Client: What surface does this nanobody cover?

Consultant: A patch of helices and a loop on ditrans,polycis-undecaprenyl-diphosphate synthase from Pseudomonadota, where aromatic and aliphatic side chains lie beside arginines. All structures and binding effects here are predicted, not measured.

Client: The target sequence is: MDGNGRWAKARHISRTLGHRKGVESAREIISACQRFNIKVLTLFAFGMENWKRPSKEVRNLFRLFYLVLRKDIARIHQDNIRLRIIGDRTIFAPALINAISDAEAMTAHNTGLVLNIAVNYSGRWDLLQAVRKVCHTHQANAMEITEAAFTEHLCLHALPEPDLFIRTGGVQRISNFMLWELAYTEFFFTPTLWPDFTSDELAGALASYAKCERRFGLTGDQLG

The starting nanobody is: QVQLVESGGGLVQAGDSLRLSCAASGLTLSDYEMGWFRQAPGREREFVASISWSTGTTYGTDSVKGRFAISRDNAKNTMYLQMNSLKPEDTAVYYCAAWRVKDDYGIVDYWGQGTQVTVSS

This is the structural model for those sequences.
Amino acid sequence: MDGNGRWAKARHISRTLGHRKGVESAREIISACQRFNIKVLTLFAFGMENWKRPSKEVRNLFRLFYLVLRKDIARIHQDNIRLRIIGDRTIFAPALINAISDAEAMTAHNTGLVLNIAVNYSGRWDLLQAVRKVCHTHQANAMEITEAAFTEHLCLHALPEPDLFIRTGGVQRISNFMLWELAYTEFFFTPTLWPDFTSDELAGALASYAKCERRFGLTGDQLG
Amino acid sequence: QVQLVESGGGLVQAGDSLRLSCAASGLTLSDYEMGWFRQAPGREREFVASISWSTGTTYGTDSVKGRFAISRDNAKNTMYLQMNSLKPEDTAVYYCAAWRVKDDYGIVDYWGQGTQVTVSS
Repeated sequence: MDGNGRWAKARHISRTLGHRKGVESAREIISACQRFNIKVLTLFAFGMENWKRPSKEVRNLFRLFYLVLRKDIARIHQDNIRLRIIGDRTIFAPALINAISDAEAMTAHNTGLVLNIAVNYSGRWDLLQAVRKVCHTHQANAMEITEAAFTEHLCLHALPEPDLFIRTGGVQRISNFMLWELAYTEFFFTPTLWPDFTSDELAGALASYAKCERRFGLTGDQLG
Repeated sequence: QVQLVESGGGLVQAGDSLRLSCAASGLTLSDYEMGWFRQAPGREREFVASISWSTGTTYGTDSVKGRFAISRDNAKNTMYLQMNSLKPEDTAVYYCAAWRVKDDYGIVDYWGQGTQVTVSS
């Protein structure tokens, strides 16, 4: 979800309004994923590098996140979406901790789209926190740590690895999003800024993915 | 310069009591909530209890309800955590924290350095 600030600057409006437009695009894409029968959607909402932004902008982003979470959770639940918030929660104040916990608990048994929102997340942080957890459980013998034991501690461990990674905003890099999970993922890069990323843009990315799958002869049964 | 300085940690036996203190400087505390977080070995830091500085309203997690009490002394700009009936699972580094209530949802603004509490069986 890249390009909200640039989108606002190009239109001579505040960065805050650009971020609000980014939220509207997220809502459209969530709805489109349901129509397209997508099983898992993961949105990168706030990376750990984003702490270098002006403190007022960061505070407004977290305020917006808190308000959107509270506003939308009832509709997310009604739509049978299972919501998960991934990232480093150790810096959150109680109001945000409680809002996240309540939202996850409300939707925990939903069987539709699994929606992951990454907040204060980075791929390097996820790897390091998983290392710390696995070393704690395997105190005496690091040589017995298996891939399965390690991946059990990743934020997304119980979900299928992503099939398609979409990057908006005209850059061709991972930007410290998921690292371990992307090993076999198809990448789709677009110059489109996130507030302008529509369900039609998503459909184009899915069509591009379908061509790659057919080219390599894979079937949905082999992937699923 | 904002400083939060914890004190009062130590080694105690199960069933004992301990009182932690957090002295705050460089803040106008009426705009803040303050609280305690803890981090046990191999676990993530977790919230324990908080107090609104302006109202004195308190909140604590279920795991410590009835055993831990948070309070404040406005004149000394000091927050306290009274820990009673301590259990080995309360062993952790305890951090003092402060965050703004108005216009700043969801993140902690200031942390102390932490004080070790060890509860032996």

How do they meet?

Consultant: In the binder's CDR3 loop, G106 and V108 form backbone hydrogen bonds with target A93 and I91, while I107 rests against target W51 and F62. Framework residues also make contact. This design is our first reference.

Client: What about W to I at position 99 and D to Q at position 104? W99 lies against target A93 and P94; D104 grazes target R63.

Consultant: Computed binding goes down, and no reliable pose emerges. Losing tryptophan's broad ring may be responsible, though neither mutation is isolated.

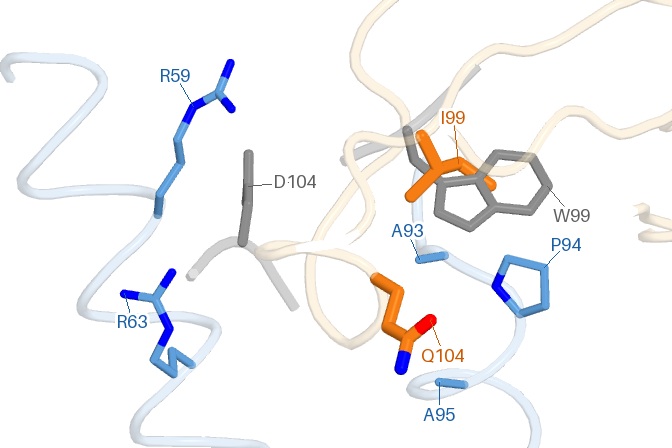
Mutations at 99 and 104 near target R63, A93 and P94, with old side chains gray, new ones orange and target residues blue. In every panel, a dashed line is a polar contact in that particular model; the description keeps to bonds found in a majority of the models.

Client: And D to N at position 104 with G to S at position 106? The glycine offers only its backbone bond.

Consultant: Computed binding goes up, making this the reference. S106 keeps that bond and adds packing against target F62 and L96, while N104 has no lasting contact. Filling space at 106 probably helps.

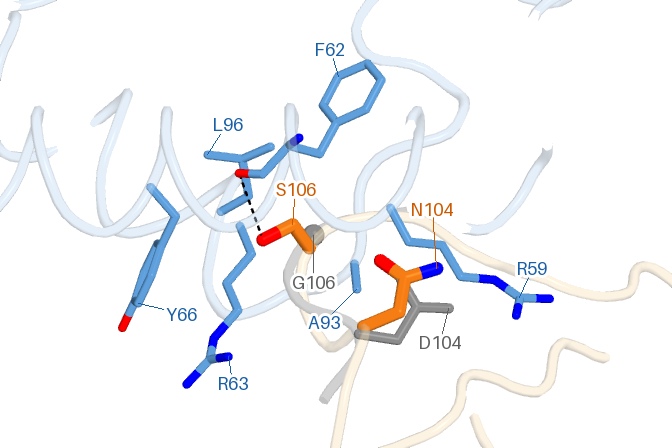
Mutations at 104 and 106 beside target F62, R63, A93 and L96.

Client: What if that serine, against target F62 and L96, changes alone: S to P at position 106?

Consultant: This is predicted to improve binding and is carried forward. Proline keeps those contacts and reaches target Y66; binder R45 and D103 gain hydrogen bonds to target T90 and R63. Its nonpolar ring plausibly suits these aromatic surroundings.

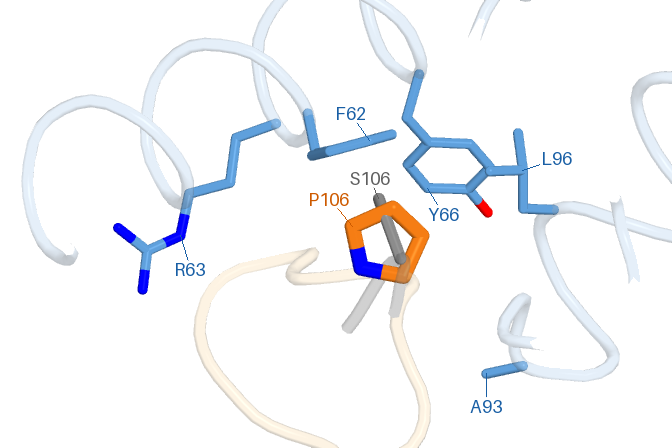
S to P at position 106 among target F62, Y66 and L96.

Client: Consider Y to N at position 59, W to M at 99, N to E at 104 and V to E at 108. The old residues meet, respectively, target N98 lightly, A93 and P94, R63 and Y66 lightly, and I91.

Consultant: Computed binding goes down sharply, with no dependable pose. Removing the tryptophan and placing charge beside hydrophobic target I91 are both suspects.

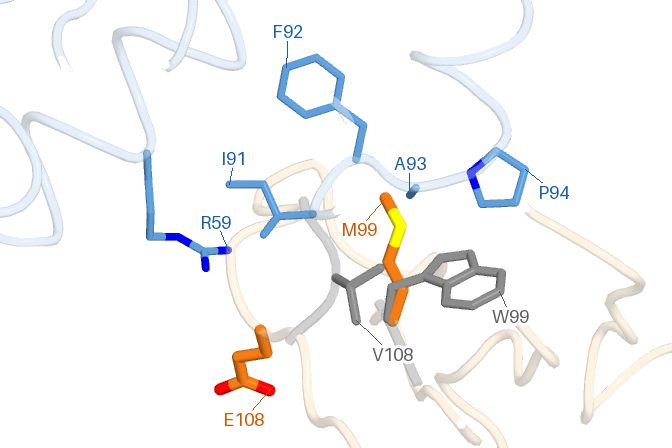
Mutations at 99 and 108, laid onto the reference pose, near target I91, A93 and P94.

Client: How about D to W at position 103 and N to D at 104? D103 has a salt bridge and backbone hydrogen bond to target R63, which N104 brushes.

Consultant: The pair is predicted to impair binding. D104 takes over the salt bridge, but W103 only skims target Y66. Apparently the relocated charge cannot repay the loss.

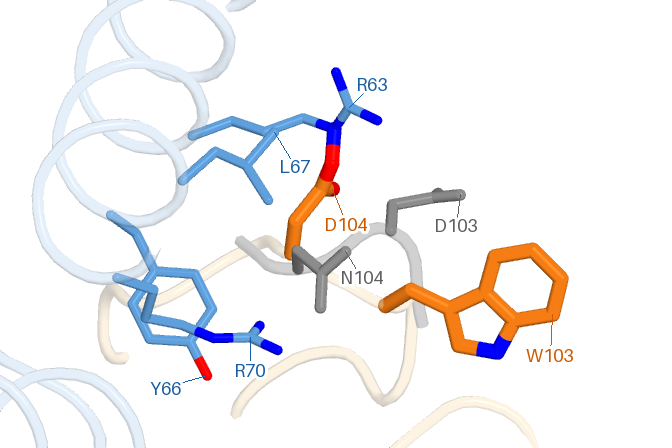
Mutations at 103 and 104 near target R63 and Y66.

Client: And Y to W at position 105 with D to E at 109? Y105 leans on target R59 and F62; D109 currently has no stable partner.

Consultant: Computed binding goes down. W105 retains only target R59, and E109 finds no partner either. The larger ring may fit poorly.

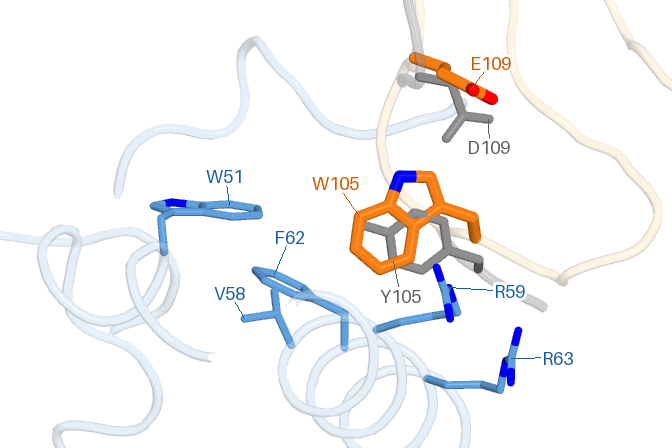
Mutations at 105 and 109 near target R59 and F62.

Client: What of V to I at position 108 and D to W at 109? Of these, only V108 steadily touches the target, at I91.

Consultant: They are predicted to impair binding greatly. Extra bulk might disturb the backbone pairing, but there is no trustworthy pose to explain it.

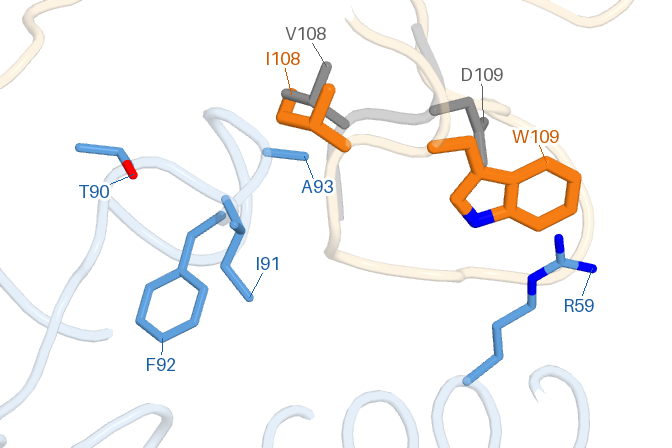
Mutations at 108 and 109 near target R59 and I91.

Client: Suppose the tyrosine against target R59 and F62 loses just its hydroxyl: Y to F at position 105?

Consultant: Computed binding goes down. F105 touches only target R59, binder D103 loses its salt bridge, and V108 loses its packing. This suggests the loop shifts.

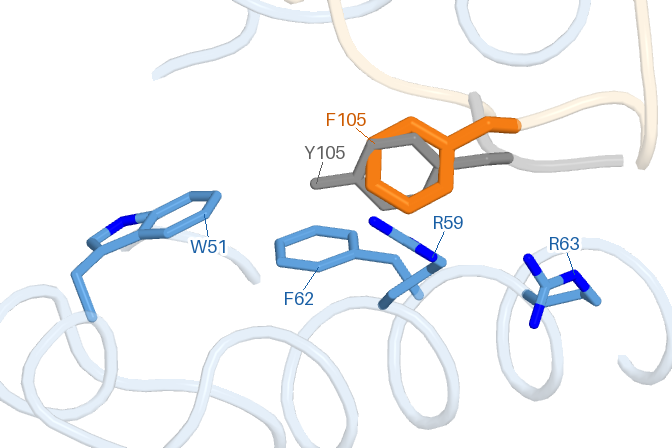
Y to F at position 105 beside target R59, F62 and R63.

Client: And Y to M at position 105 with P to T at 106? Both old residues touch target F62; tyrosine also meets R59, and proline Y66, A93 and L96.

Consultant: Computed binding goes up, and this mutant becomes the reference. M105 settles against target Y66. T106 hydrogen-bonds to target R59, contacts F62 and R63, and keeps the A93 bond. Binder N104 gains a backbone bond to target A95, and binder D109 a salt bridge to target R59. These polar gains seem to outweigh the contacts lost.

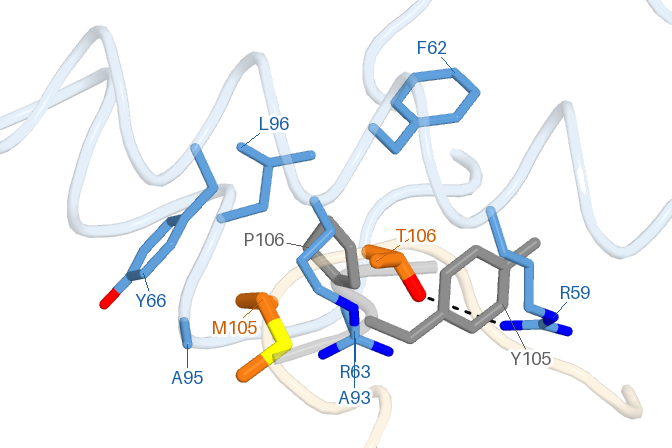
Mutations at 105 and 106 among target R59, F62, Y66 and A95.

Client: Take M to V at position 105, T to S at 106, V to P at 108 and D to E at 109. Besides the contacts just described, V108 bonds to target I91's backbone.

Consultant: Computed binding goes down steeply, leaving no credible pose. Proline lacks a backbone NH and could break that pairing, though any of the four may contribute.

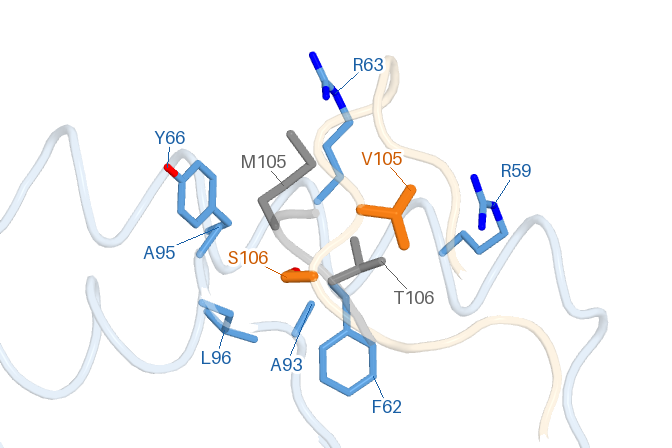
Mutations at 105 and 106 near target R59, F62 and Y66.

Client: What about Y to E at position 59 with T to S at 106? Binder Y59 grazes target N98, while T106 engages target R59, F62, R63 and A93.

Consultant: Together they are predicted to impair binding. E59 hydrogen-bonds to target N98, but S106 bonds to target F62's backbone instead of R59, and binder D103 and N104 lose contacts. Threonine's methyl may help position the loop.

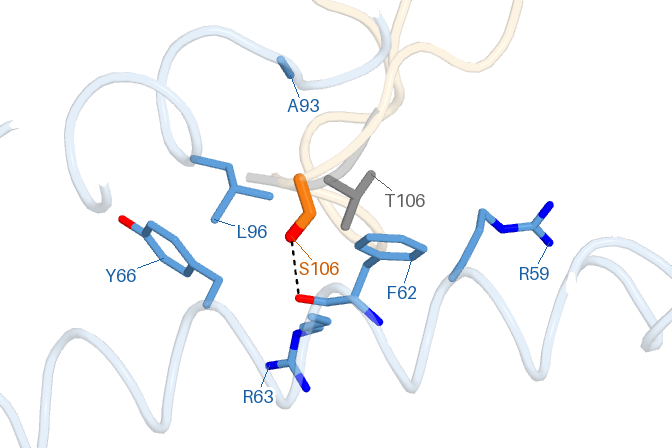
T to S at position 106 near target R59, F62 and L96.

Client: And K to E at position 102, D to Y at 103, I to W at 107 and D to Q at 109? K102's backbone bonds to target R63, D103 pairs with target R59 and R63, and D109 with R59. I107 touches target W51, R59, F62 and I91.

Consultant: This set is predicted to improve binding and becomes the reference. W107 keeps isoleucine's contacts and adds target V58. Y103 lies against both arginines, while E102 and Q109 make only glancing contact. Broader aromatic packing probably compensates for the lost salt bridges.

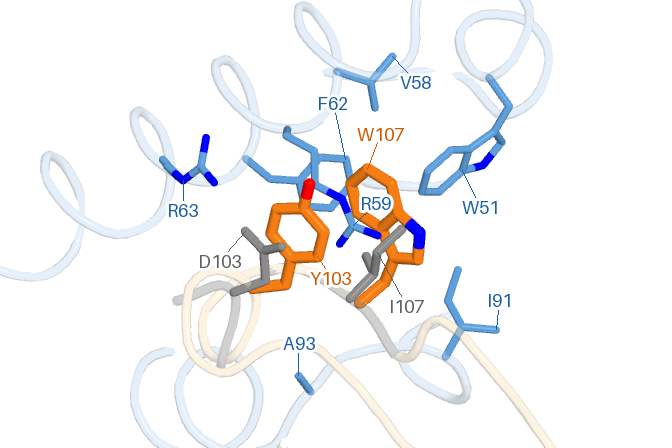
Mutations at 103 and 107 among target W51, V58, R59 and R63.

Client: How about T to S at position 106 with Q to E at 109? T106 holds target R59, F62 and A93; Q109 skims R59.

Consultant: Computed binding goes down a long way. S106 keeps both hydrogen bonds but stops packing against target R59, E109 still only skims it, and binder N104 loses packing on target A95. These small changes hardly explain the drop.

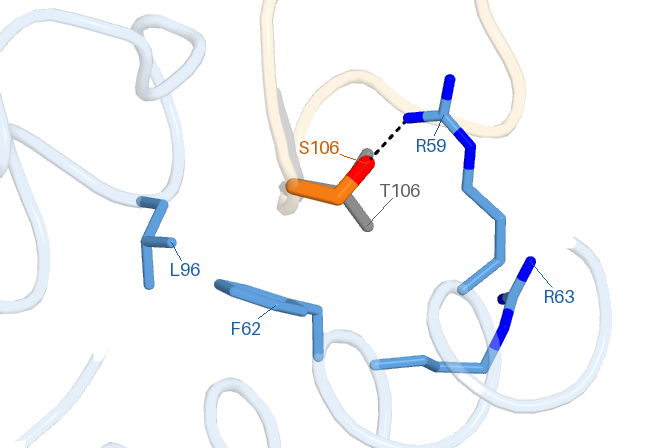
T to S at position 106 beside target R59 and F62.

Client: And E to K at position 102 with W to I at 107? E102 brushes target R63; W107 spans target W51, V58, R59, F62 and I91.

Consultant: This is predicted to impair binding severely. K102 has no persistent contact, I107 reaches only target W51, F62 and F92, and binder N104 lets go of target A95. The tryptophan likely anchors the loop, although the charge reversal may matter too.

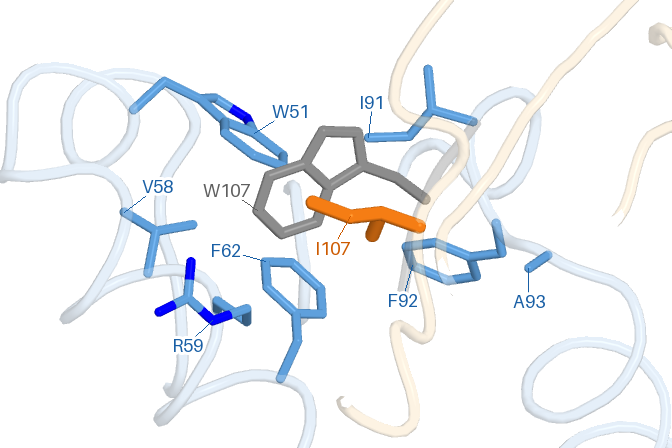
W to I at position 107 among target W51, V58, F62 and I91.

Client: Which design is best overall?

Consultant: The reference carrying E102, Y103, N104, M105, T106, W107 and Q109. Its computed binding is far better than the starting design's, with moderate confidence in the interface. Its sequence is: QVQLVESGGGLVQAGDSLRLSCAASGLTLSDYEMGWFRQAPGREREFVASISWSTGTTYGTDSVKGRFAISRDNAKNTMYLQMNSLKPEDTAVYYCAAWRVEYNMTWVQYWGQGTQVTVSS

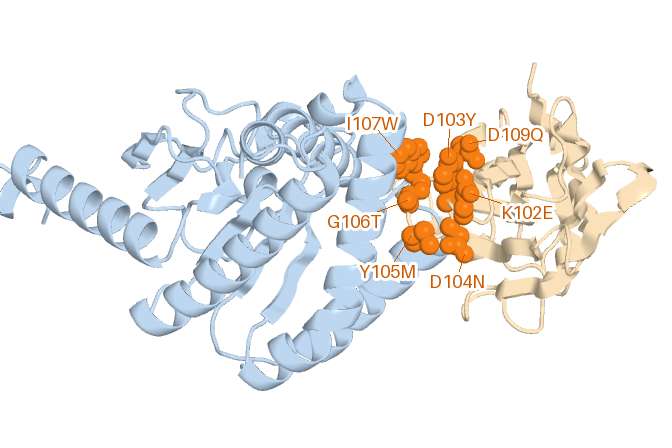
The final complex, target pale blue and binder pale orange, with mutated side chains as orange spheres.

Client: So what does this target want from a binder?

Consultant: The predictions favor a CDR3 whose backbone at 104, 106 and 108 pairs with target A95, A93 and I91. Around that, they favor tryptophan at 107 for the hydrophobic patch, tyrosine at 103 along the arginines, methionine at 105 against target Y66, and threonine at 106 bonding to target R59, though these arrive in combinations. Binder W99 and F47 cover target P94, and binder E44 pairs with target K133. They disfavor mutants that shrink W99, replace V108, trade T106 for serine, or put phenylalanine or tryptophan at 105.